Designing an antibody Fv against an IraD/Gp25-like protein

The target was an IraD/Gp25-like domain-containing protein from Sandaracinus amylolyticus. Its binding site spanned a helical surface and neighbouring strands, both rich in positively charged side chains.

Target sequence: MMRRGLFDRLESGARQIGEAESIVAHLHALLNARGIVDLTDLVHTLPDGMRSVELTIKKAIESHEPRLAQVSVRHLPGDDALRLDFQVQARLAADPRRALRLRTWVRLPGRFRVD

Starting antibody Fv: VH: DVQLQESGPSLVKPSQTLSLTCSVTGDSVGLWYWSWIRKFPGNRLEYMGFVGDDGNTYYNPSLKSRISITRDTSKNQYYLDLNSVTTEDTATYYCANDDLLYWGQGTLVTVSA VL: DIVLTQSPATLSVTPGNSVSLSCRASQSISDILHWYQQKSHESPRLLIKYASTLESGIPSRFSGSGSGTDFTLSINSVETEDFGMYFCQQDYNYNKTFGGGTKLEIK

Residues are numbered sequentially along each chain, not by an antibody convention. At the start, the light chain faced the target helix bearing Arg51, Glu54, Leu55 and Lys59, while the heavy chain faced the target strands bearing Arg74, Gln89, Arg91 and Arg101. Every structure and binding outcome here came from computation, not experiment. Each candidate was built on the best design so far and compared with it.

1. Heavy-chain p.Asp98Lys reversed the charge of a CDR-H3 residue that had hydrogen-bonded to target Ser72. The prediction: a worse binder. The candidate could not be placed reliably on the target, so its contacts were unknown. A lysine may have been unwelcome among the nearby target arginines, and the aspartate stayed.

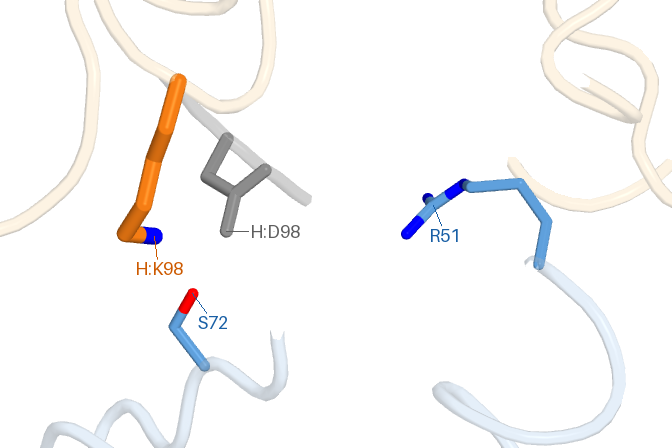
Heavy-chain p.Asp98Lys with target Arg51 and Ser72, showing the old side chain in gray, the new one in orange and target residues in blue. In every panel, a dashed line is a polar contact in that particular model; the text counts only contacts that most of the models share.

2. Light-chain p.Asp31Ser replaced a CDR-L1 aspartate that had formed a salt bridge with target Lys59. The substitution seemed to hurt predicted binding and was dropped. No dependable model of the complex emerged, but a neutral serine cannot form a salt bridge, so the lost charge pairing was the likely cost.

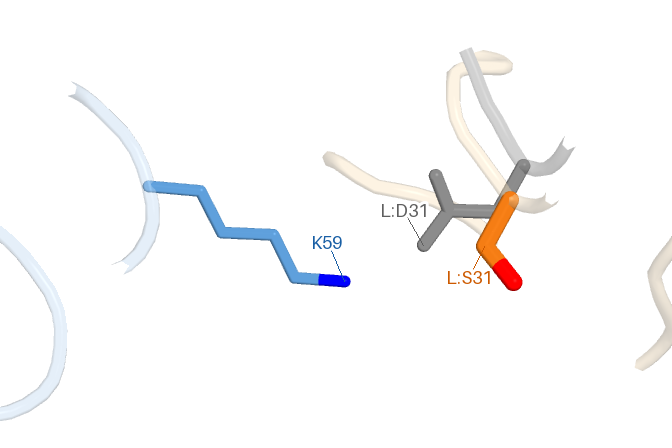
Light-chain p.Asp31Ser with target Lys59.

3. Light-chain p.Tyr94Ala shortened a CDR-L3 residue that had rested against target Arg51 and Glu54 and hydrogen-bonded to the latter. Compared with the best design so far, it produced far looser predicted binding and was discarded. Its position on the target was uncertain. Alanine has neither a ring for packing nor a hydroxyl for hydrogen bonding, and either loss could have mattered.

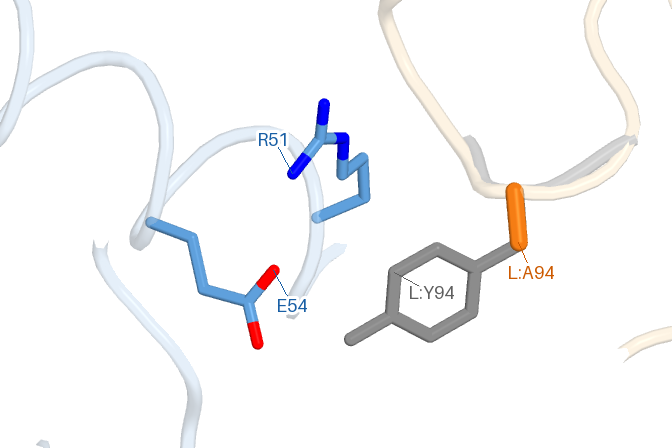
Light-chain p.Tyr94Ala, laid onto the earlier design's pose, with target Arg51 and Glu54.

4. Light-chain p.Lys96Tyr removed a positive charge in CDR-L3 that had sat close to the similarly charged target Arg51. Adding this substitution was predicted to make binding weaker, so the lysine stayed. The complex could not be modelled with confidence, and the earlier contacts did not explain the result. Removing an apparent repulsion was not enough, perhaps because the bulky ring fitted poorly.

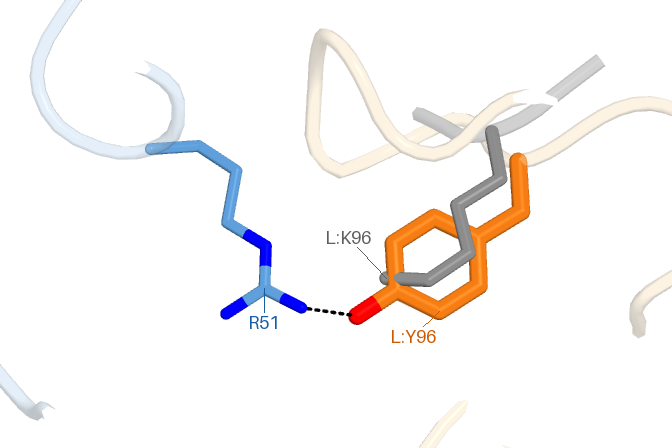
Light-chain p.Lys96Tyr with target Arg51.

5. Light-chain p.Tyr92Ser trimmed a CDR-L3 residue that had packed against target Ser52 and made a backbone hydrogen bond to it. What this did to predicted binding was improve it, and the substitution was carried forward. Serine kept the backbone bond, which needs no ring, while heavy-chain Asp98 gained a salt bridge with target Arg74. The smaller side chain may have let the Fv settle more favorably.

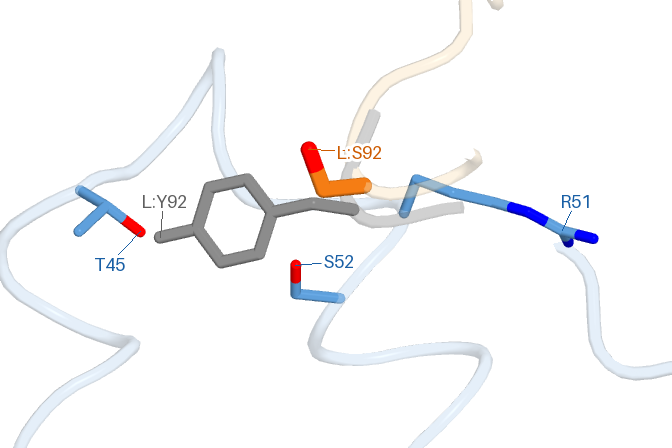
Light-chain p.Tyr92Ser with target Thr45, Arg51 and Ser52.

6. Light-chain p.Tyr50Ser made the same exchange in CDR-L2, where the tyrosine had lain against target Lys59. Predicted binding went down sharply, and the tyrosine was retained. No trustworthy arrangement of the complex was found. An aromatic ring can cover the long hydrocarbon stem of a lysine, and serine was probably too short to do so.

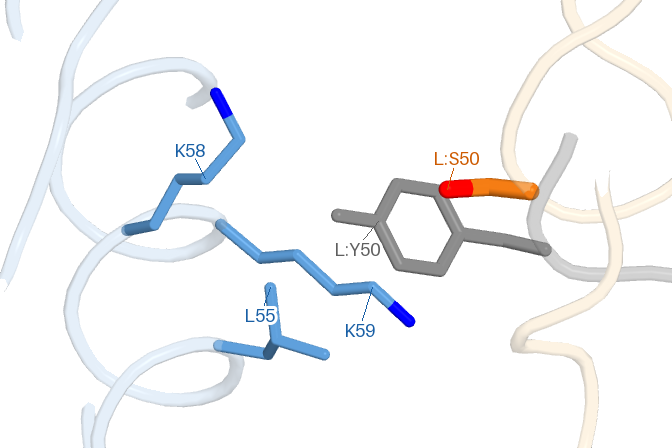
Light-chain p.Tyr50Ser with target Leu55, Lys58 and Lys59.

7. Light-chain p.Ser92Tyr/p.Tyr94Thr restored one CDR-L3 tyrosine and removed another. Light-chain Ser92 had bonded through its backbone to target Ser52, while light-chain Tyr94 had packed against target Arg51 and Glu54 and hydrogen-bonded to that glutamate. The prediction: a far worse binder, so neither substitution was kept. The new contacts could not be established. Both changes may have contributed, since the earlier single substitutions had favored serine at position 92 and tyrosine at 94.

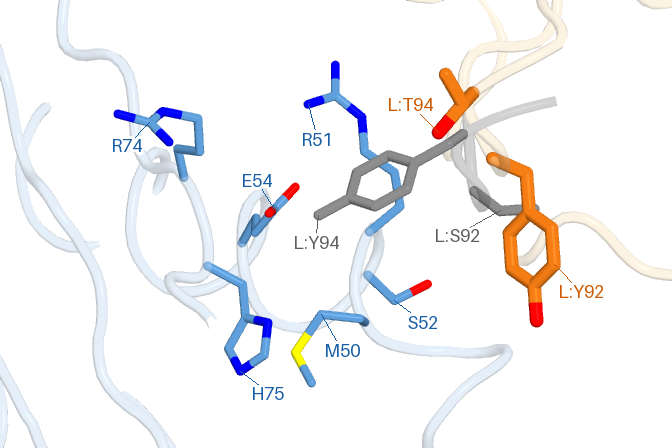
Light-chain p.Ser92Tyr/p.Tyr94Thr with target residues including Arg51, Ser52 and Glu54.

8. Heavy-chain p.Leu31Phe enlarged a CDR-H1 residue whose backbone had hydrogen-bonded to target Gln89. This seemed to help predicted binding, and the candidate became the best design so far. Phenylalanine preserved the bond and also nestled against target Gln89, Ala99, Leu100 and Arg101. Its broad, flat ring probably covered strand surface that leucine had left unused.

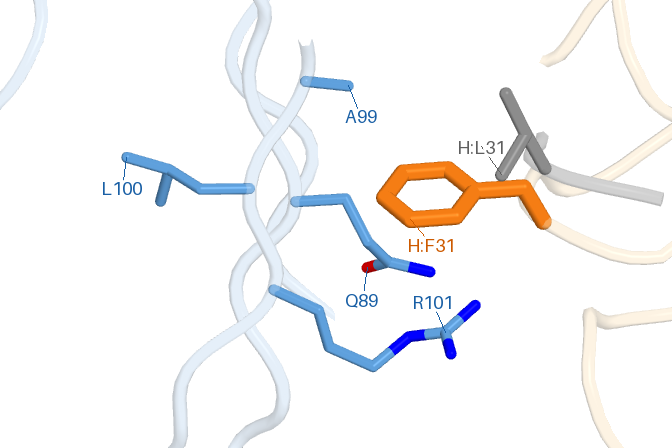
Heavy-chain p.Leu31Phe with target Gln89, Ala99, Leu100 and Arg101.

9. Heavy-chain p.Phe31Arg/p.Asp99Glu came with light-chain p.Asn93Ser. The phenylalanine had covered the strand patch just described, the CDR-H3 aspartate had paired with target Lys58, and the CDR-L3 asparagine had grazed target Asp48 and Arg51. Against the best design so far, the combination produced looser predicted binding and was dropped. All the replacements made only marginal contact: arginine with target Gln89, Arg97 and Ala99, glutamate with target Gln70, and serine with target Arg51. Losing the ring packing, the salt bridge or both could explain the decline.

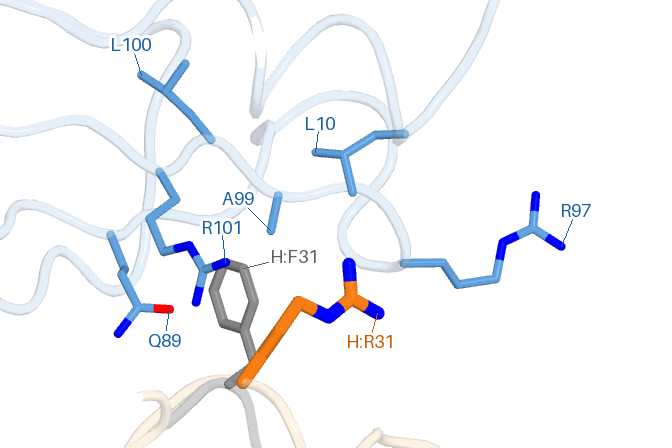
Heavy-chain p.Phe31Arg with target residues including Gln89, Arg97, Ala99 and Arg101.

10. Heavy-chain p.Tyr33Lys/p.Asp98Pro was combined with light-chain p.Ile32Leu. The CDR-H1 tyrosine had leaned on target Arg74, the aspartate had bonded to target Ser72 and Arg74, and the CDR-L1 isoleucine had packed against target Ser52 and Leu55. Adding these substitutions was expected to weaken binding, and none was kept. Leucine preserved the packing, proline had no lasting contact, and lysine lay near target Arg51. That repulsion and the lost contacts may have outweighed salt bridges gained by heavy-chain Asp53 and Asp54 with target Arg74, and by heavy-chain Asp99 with target Arg51.

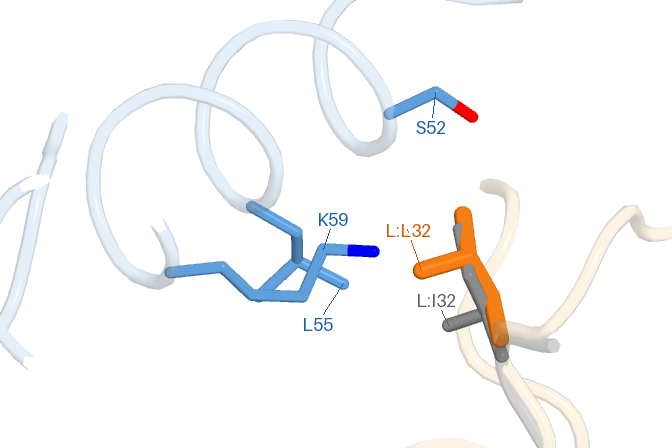
Light-chain p.Ile32Leu with target Ser52, Leu55 and Lys59.

11. Heavy-chain p.Asn56Ser altered a CDR-H2 residue that had made no consistent contact with the target. What it did to predicted binding was essentially nothing, so it was not adopted. Serine also stayed out of contact, which probably explained the indifference. Heavy-chain Asp99 lost its salt bridge with target Lys58 without an evident net cost.

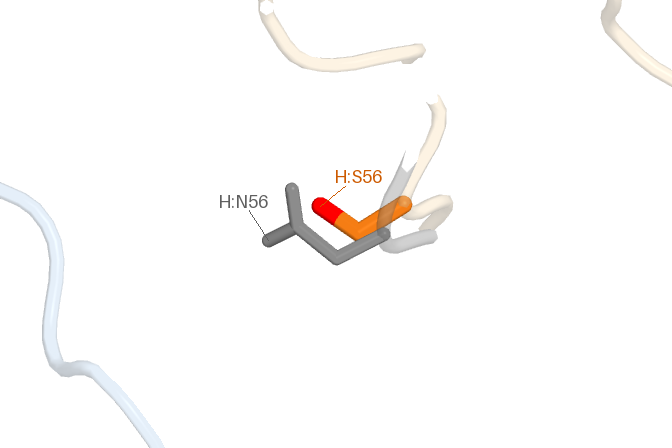
Heavy-chain p.Asn56Ser, with no target residue near enough to be drawn.

12. Light-chain p.Ser30Arg/p.Asn93Thr changed a CDR-L1 serine with no regular target partner and the asparagine that had brushed target Asp48 and Arg51. Predicted binding went up, and both substitutions were carried forward. Arginine reached target Leu42 and packed against it, while threonine kept the same faint contacts as asparagine. The longer reach of arginine was a plausible cause, although neither substitution was tested alone.

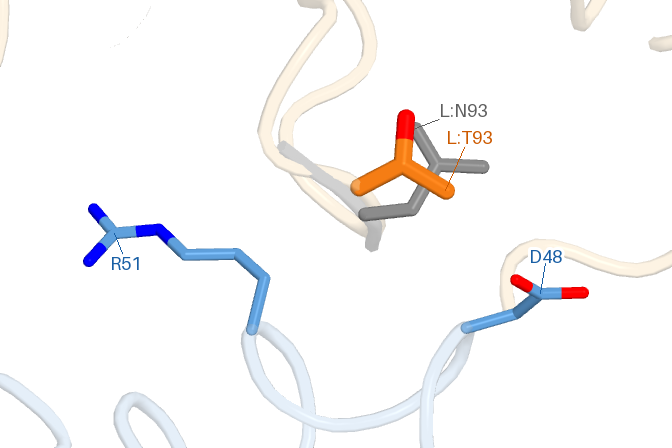
Light-chain p.Asn93Thr with target Asp48 and Arg51.

13. Heavy-chain p.Phe31Leu/p.Gly52Phe came with light-chain p.Arg30Gly. Heavy-chain Phe31 had covered its strand patch and made backbone hydrogen bonds to target Gln89 and Arg101, the CDR-H2 glycine had lacked a stable contact, and the arginine had met target Leu42. The prediction: a worse binder, which was set aside. Leucine only skimmed target Gln89 and Arg101, the new glycine lost contact, and heavy-chain Asp98 lost its bridge to target Arg74. These losses apparently outweighed the gains: heavy-chain Phe52 packed against that arginine, heavy-chain Asp53 and Asp54 bridged to it, and heavy-chain Trp32 bonded to the backbone of target Gln70.

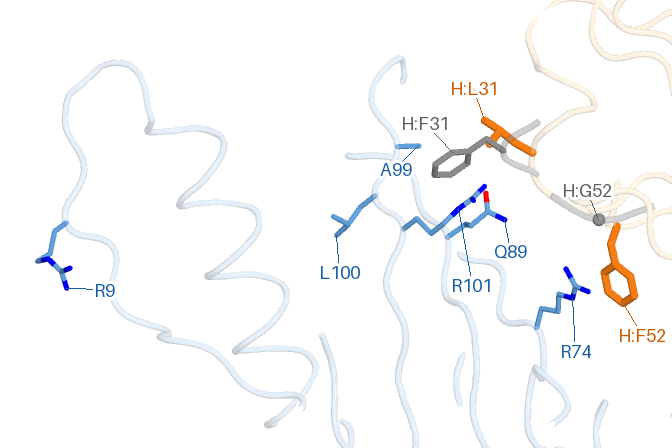
Heavy-chain p.Phe31Leu/p.Gly52Phe with target residues including Arg74, Gln89 and Arg101.

14. Heavy-chain p.Asn56Ser/p.Asp98Pro was combined with light-chain p.Ile32Asp. The asparagine had lacked a steady partner, heavy-chain Asp98 had bonded to target Ser72 and Arg74, and the isoleucine had rested on target Ser52 and Leu55. The set seemed to help predicted binding and was carried forward. Light-chain Asp32 still packed against target Leu55 and added a salt bridge with target Lys59, heavy-chain Ser56 hydrogen-bonded to target Arg74, and proline made no persistent contact. In the heavy chain's CDR-H1, backbone bonds to target Arg101 and Gln89 passed from Phe31 to Gly30 and Trp32 respectively, Trp32 gained packing against target Ala99, and Tyr33 stopped packing against target Arg74. The new charge pair was an attractive explanation, since the serine alone had been neutral and the proline had appeared in a losing candidate, but its effect was never isolated.

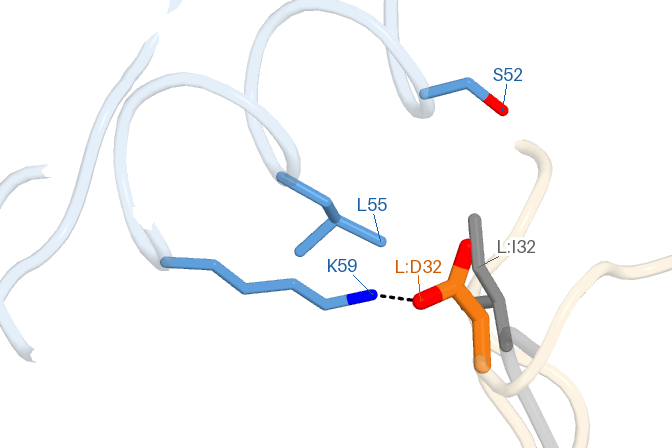
Light-chain p.Ile32Asp with target Ser52, Leu55 and Lys59.

15. Heavy-chain p.Gly30Arg came with light-chain p.Ser92Asn/p.Thr93Pro. The glycine and serine had made backbone hydrogen bonds to target Arg101 and Ser52 respectively, and the threonine had lightly touched target Arg51. Compared with the best design so far, this candidate produced far looser predicted binding and was discarded. It had no reliable placement on the target. Charge repulsion near target Arg101, or a CDR-L3 backbone distorted by proline, might have contributed, but the causes could not be separated.

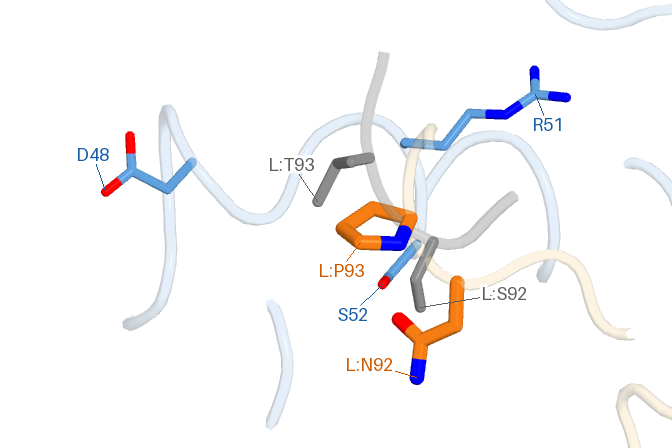
Light-chain p.Ser92Asn/p.Thr93Pro with target Asp48, Arg51 and Ser52.

16. Heavy-chain p.Gly30Ala accompanied light-chain p.Asp32Ser/p.Tyr94Leu. The glycine backbone had bonded to target Arg101, the aspartate had engaged target Leu55 and Lys59, and the tyrosine had packed against target Met50, Arg51 and Glu54, hydrogen-bonding to the last. Adding these substitutions was predicted to make binding much weaker, and none was retained. The modelled complex was too uncertain to read. Serine gave up the charge, and leucine lacked the ring and hydroxyl, so several losses may have combined.

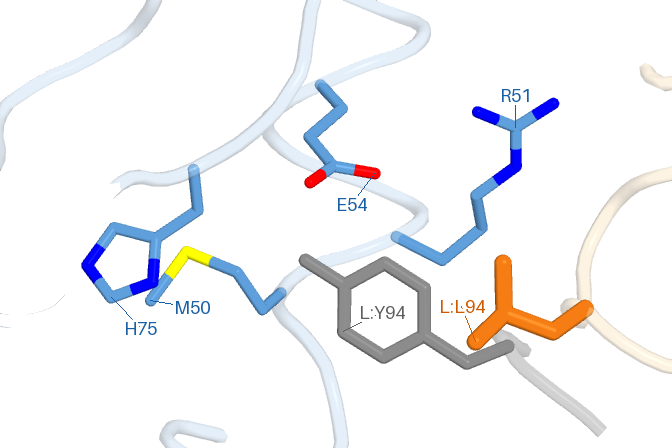
Light-chain p.Tyr94Leu with target Met50, Arg51, Glu54 and His75.

17. Heavy-chain p.Asp27Glu/p.Tyr33Leu came with light-chain p.Tyr94Asp. The CDR-H1 aspartate had paired with target Arg91, heavy-chain Tyr33 had grazed target Arg51 and Ser72, and light-chain Tyr94 had held target Met50, Arg51 and Glu54. What this did to predicted binding was reduce it greatly, so the candidate was dropped. Glutamate kept the salt bridge, leucine had no stable contact, and light-chain Asp94 placed a negative charge beside target Glu54. Heavy-chain Asp99 also lost a bridge to target Arg51, and light-chain Asp91 its packing against target Leu55. Trading a hydrogen-bonding ring for a repelling acid was the likeliest cause, though not an isolated one.

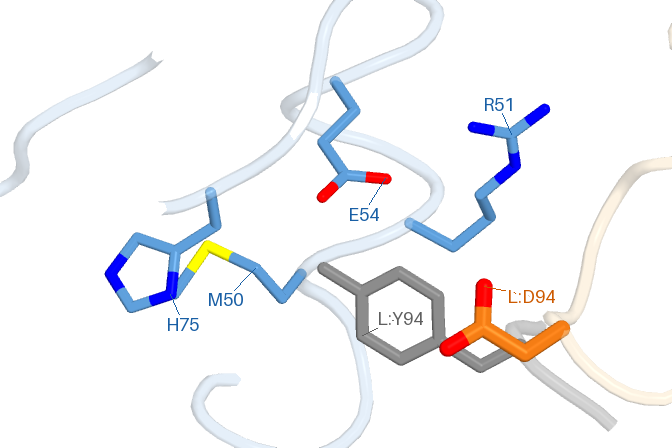
Light-chain p.Tyr94Asp with target Met50, Arg51, Glu54 and His75.

The best design overall was candidate 14, which had a confidently modelled interface and was predicted to bind far better than the start. It carried heavy-chain p.Leu31Phe/p.Asn56Ser/p.Asp98Pro and light-chain p.Ser30Arg/p.Ile32Asp/p.Tyr92Ser/p.Asn93Thr.

Final antibody Fv: VH: DVQLQESGPSLVKPSQTLSLTCSVTGDSVGFWYWSWIRKFPGNRLEYMGFVGDDGSTYYNPSLKSRISITRDTSKNQYYLDLNSVTTEDTATYYCANPDLLYWGQGTLVTVSA VL: DIVLTQSPATLSVTPGNSVSLSCRASQSIRDDLHWYQQKSHESPRLLIKYASTLESGIPSRFSGSGSGTDFTLSINSVETEDFGMYFCQQDSTYNKTFGGGTKLEIK

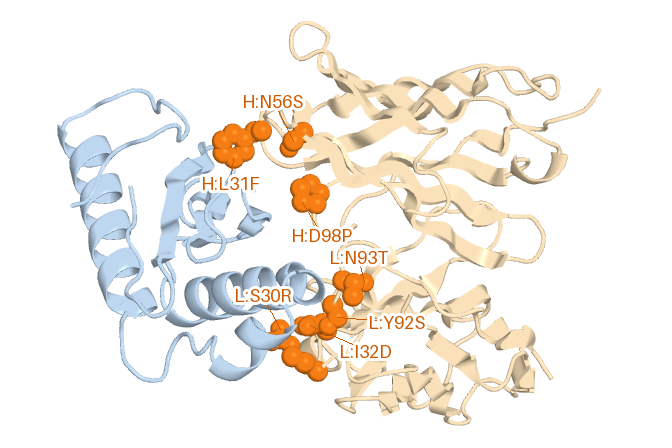
The whole final complex, with the target in pale blue, the binder in pale orange and the side chains that differ from the start as orange spheres.

Against the target helix, the predictions favored tyrosines supported by acids. Light-chain Tyr94 covered target Met50, Arg51 and Glu54, light-chain Tyr50 covered target Lys58 and Lys59, and every candidate lacking either fared far worse. Light-chain Asp31 and Asp32 paired with target Lys59, and light-chain Asp91 with target Arg51. At light-chain position 92, where the backbone made the hydrogen bond, a small serine was preferred to tyrosine.

Against the strands, the predictions favored an aromatic ring at heavy-chain position 31, beside heavy-chain Trp32, over target Gln89 and Ala99. Heavy-chain Asp27 paired with target Arg91, and heavy-chain Asp53 and Asp54 with target Arg74, although the tryptophan and these acids were supported by modelled contacts rather than individual substitutions.

The predictions argued against lysine at heavy-chain position 98, against losing the acid at light-chain position 31 and, less directly, against an acid beside target Glu54. Charge alone was an incomplete guide, because the best design held light-chain Arg30 and Lys96 near positive target residues and had given up heavy-chain Asp98. Overall, they favored aromatic rings where there was surface to cover and acids within reach of the target's lysines and arginines.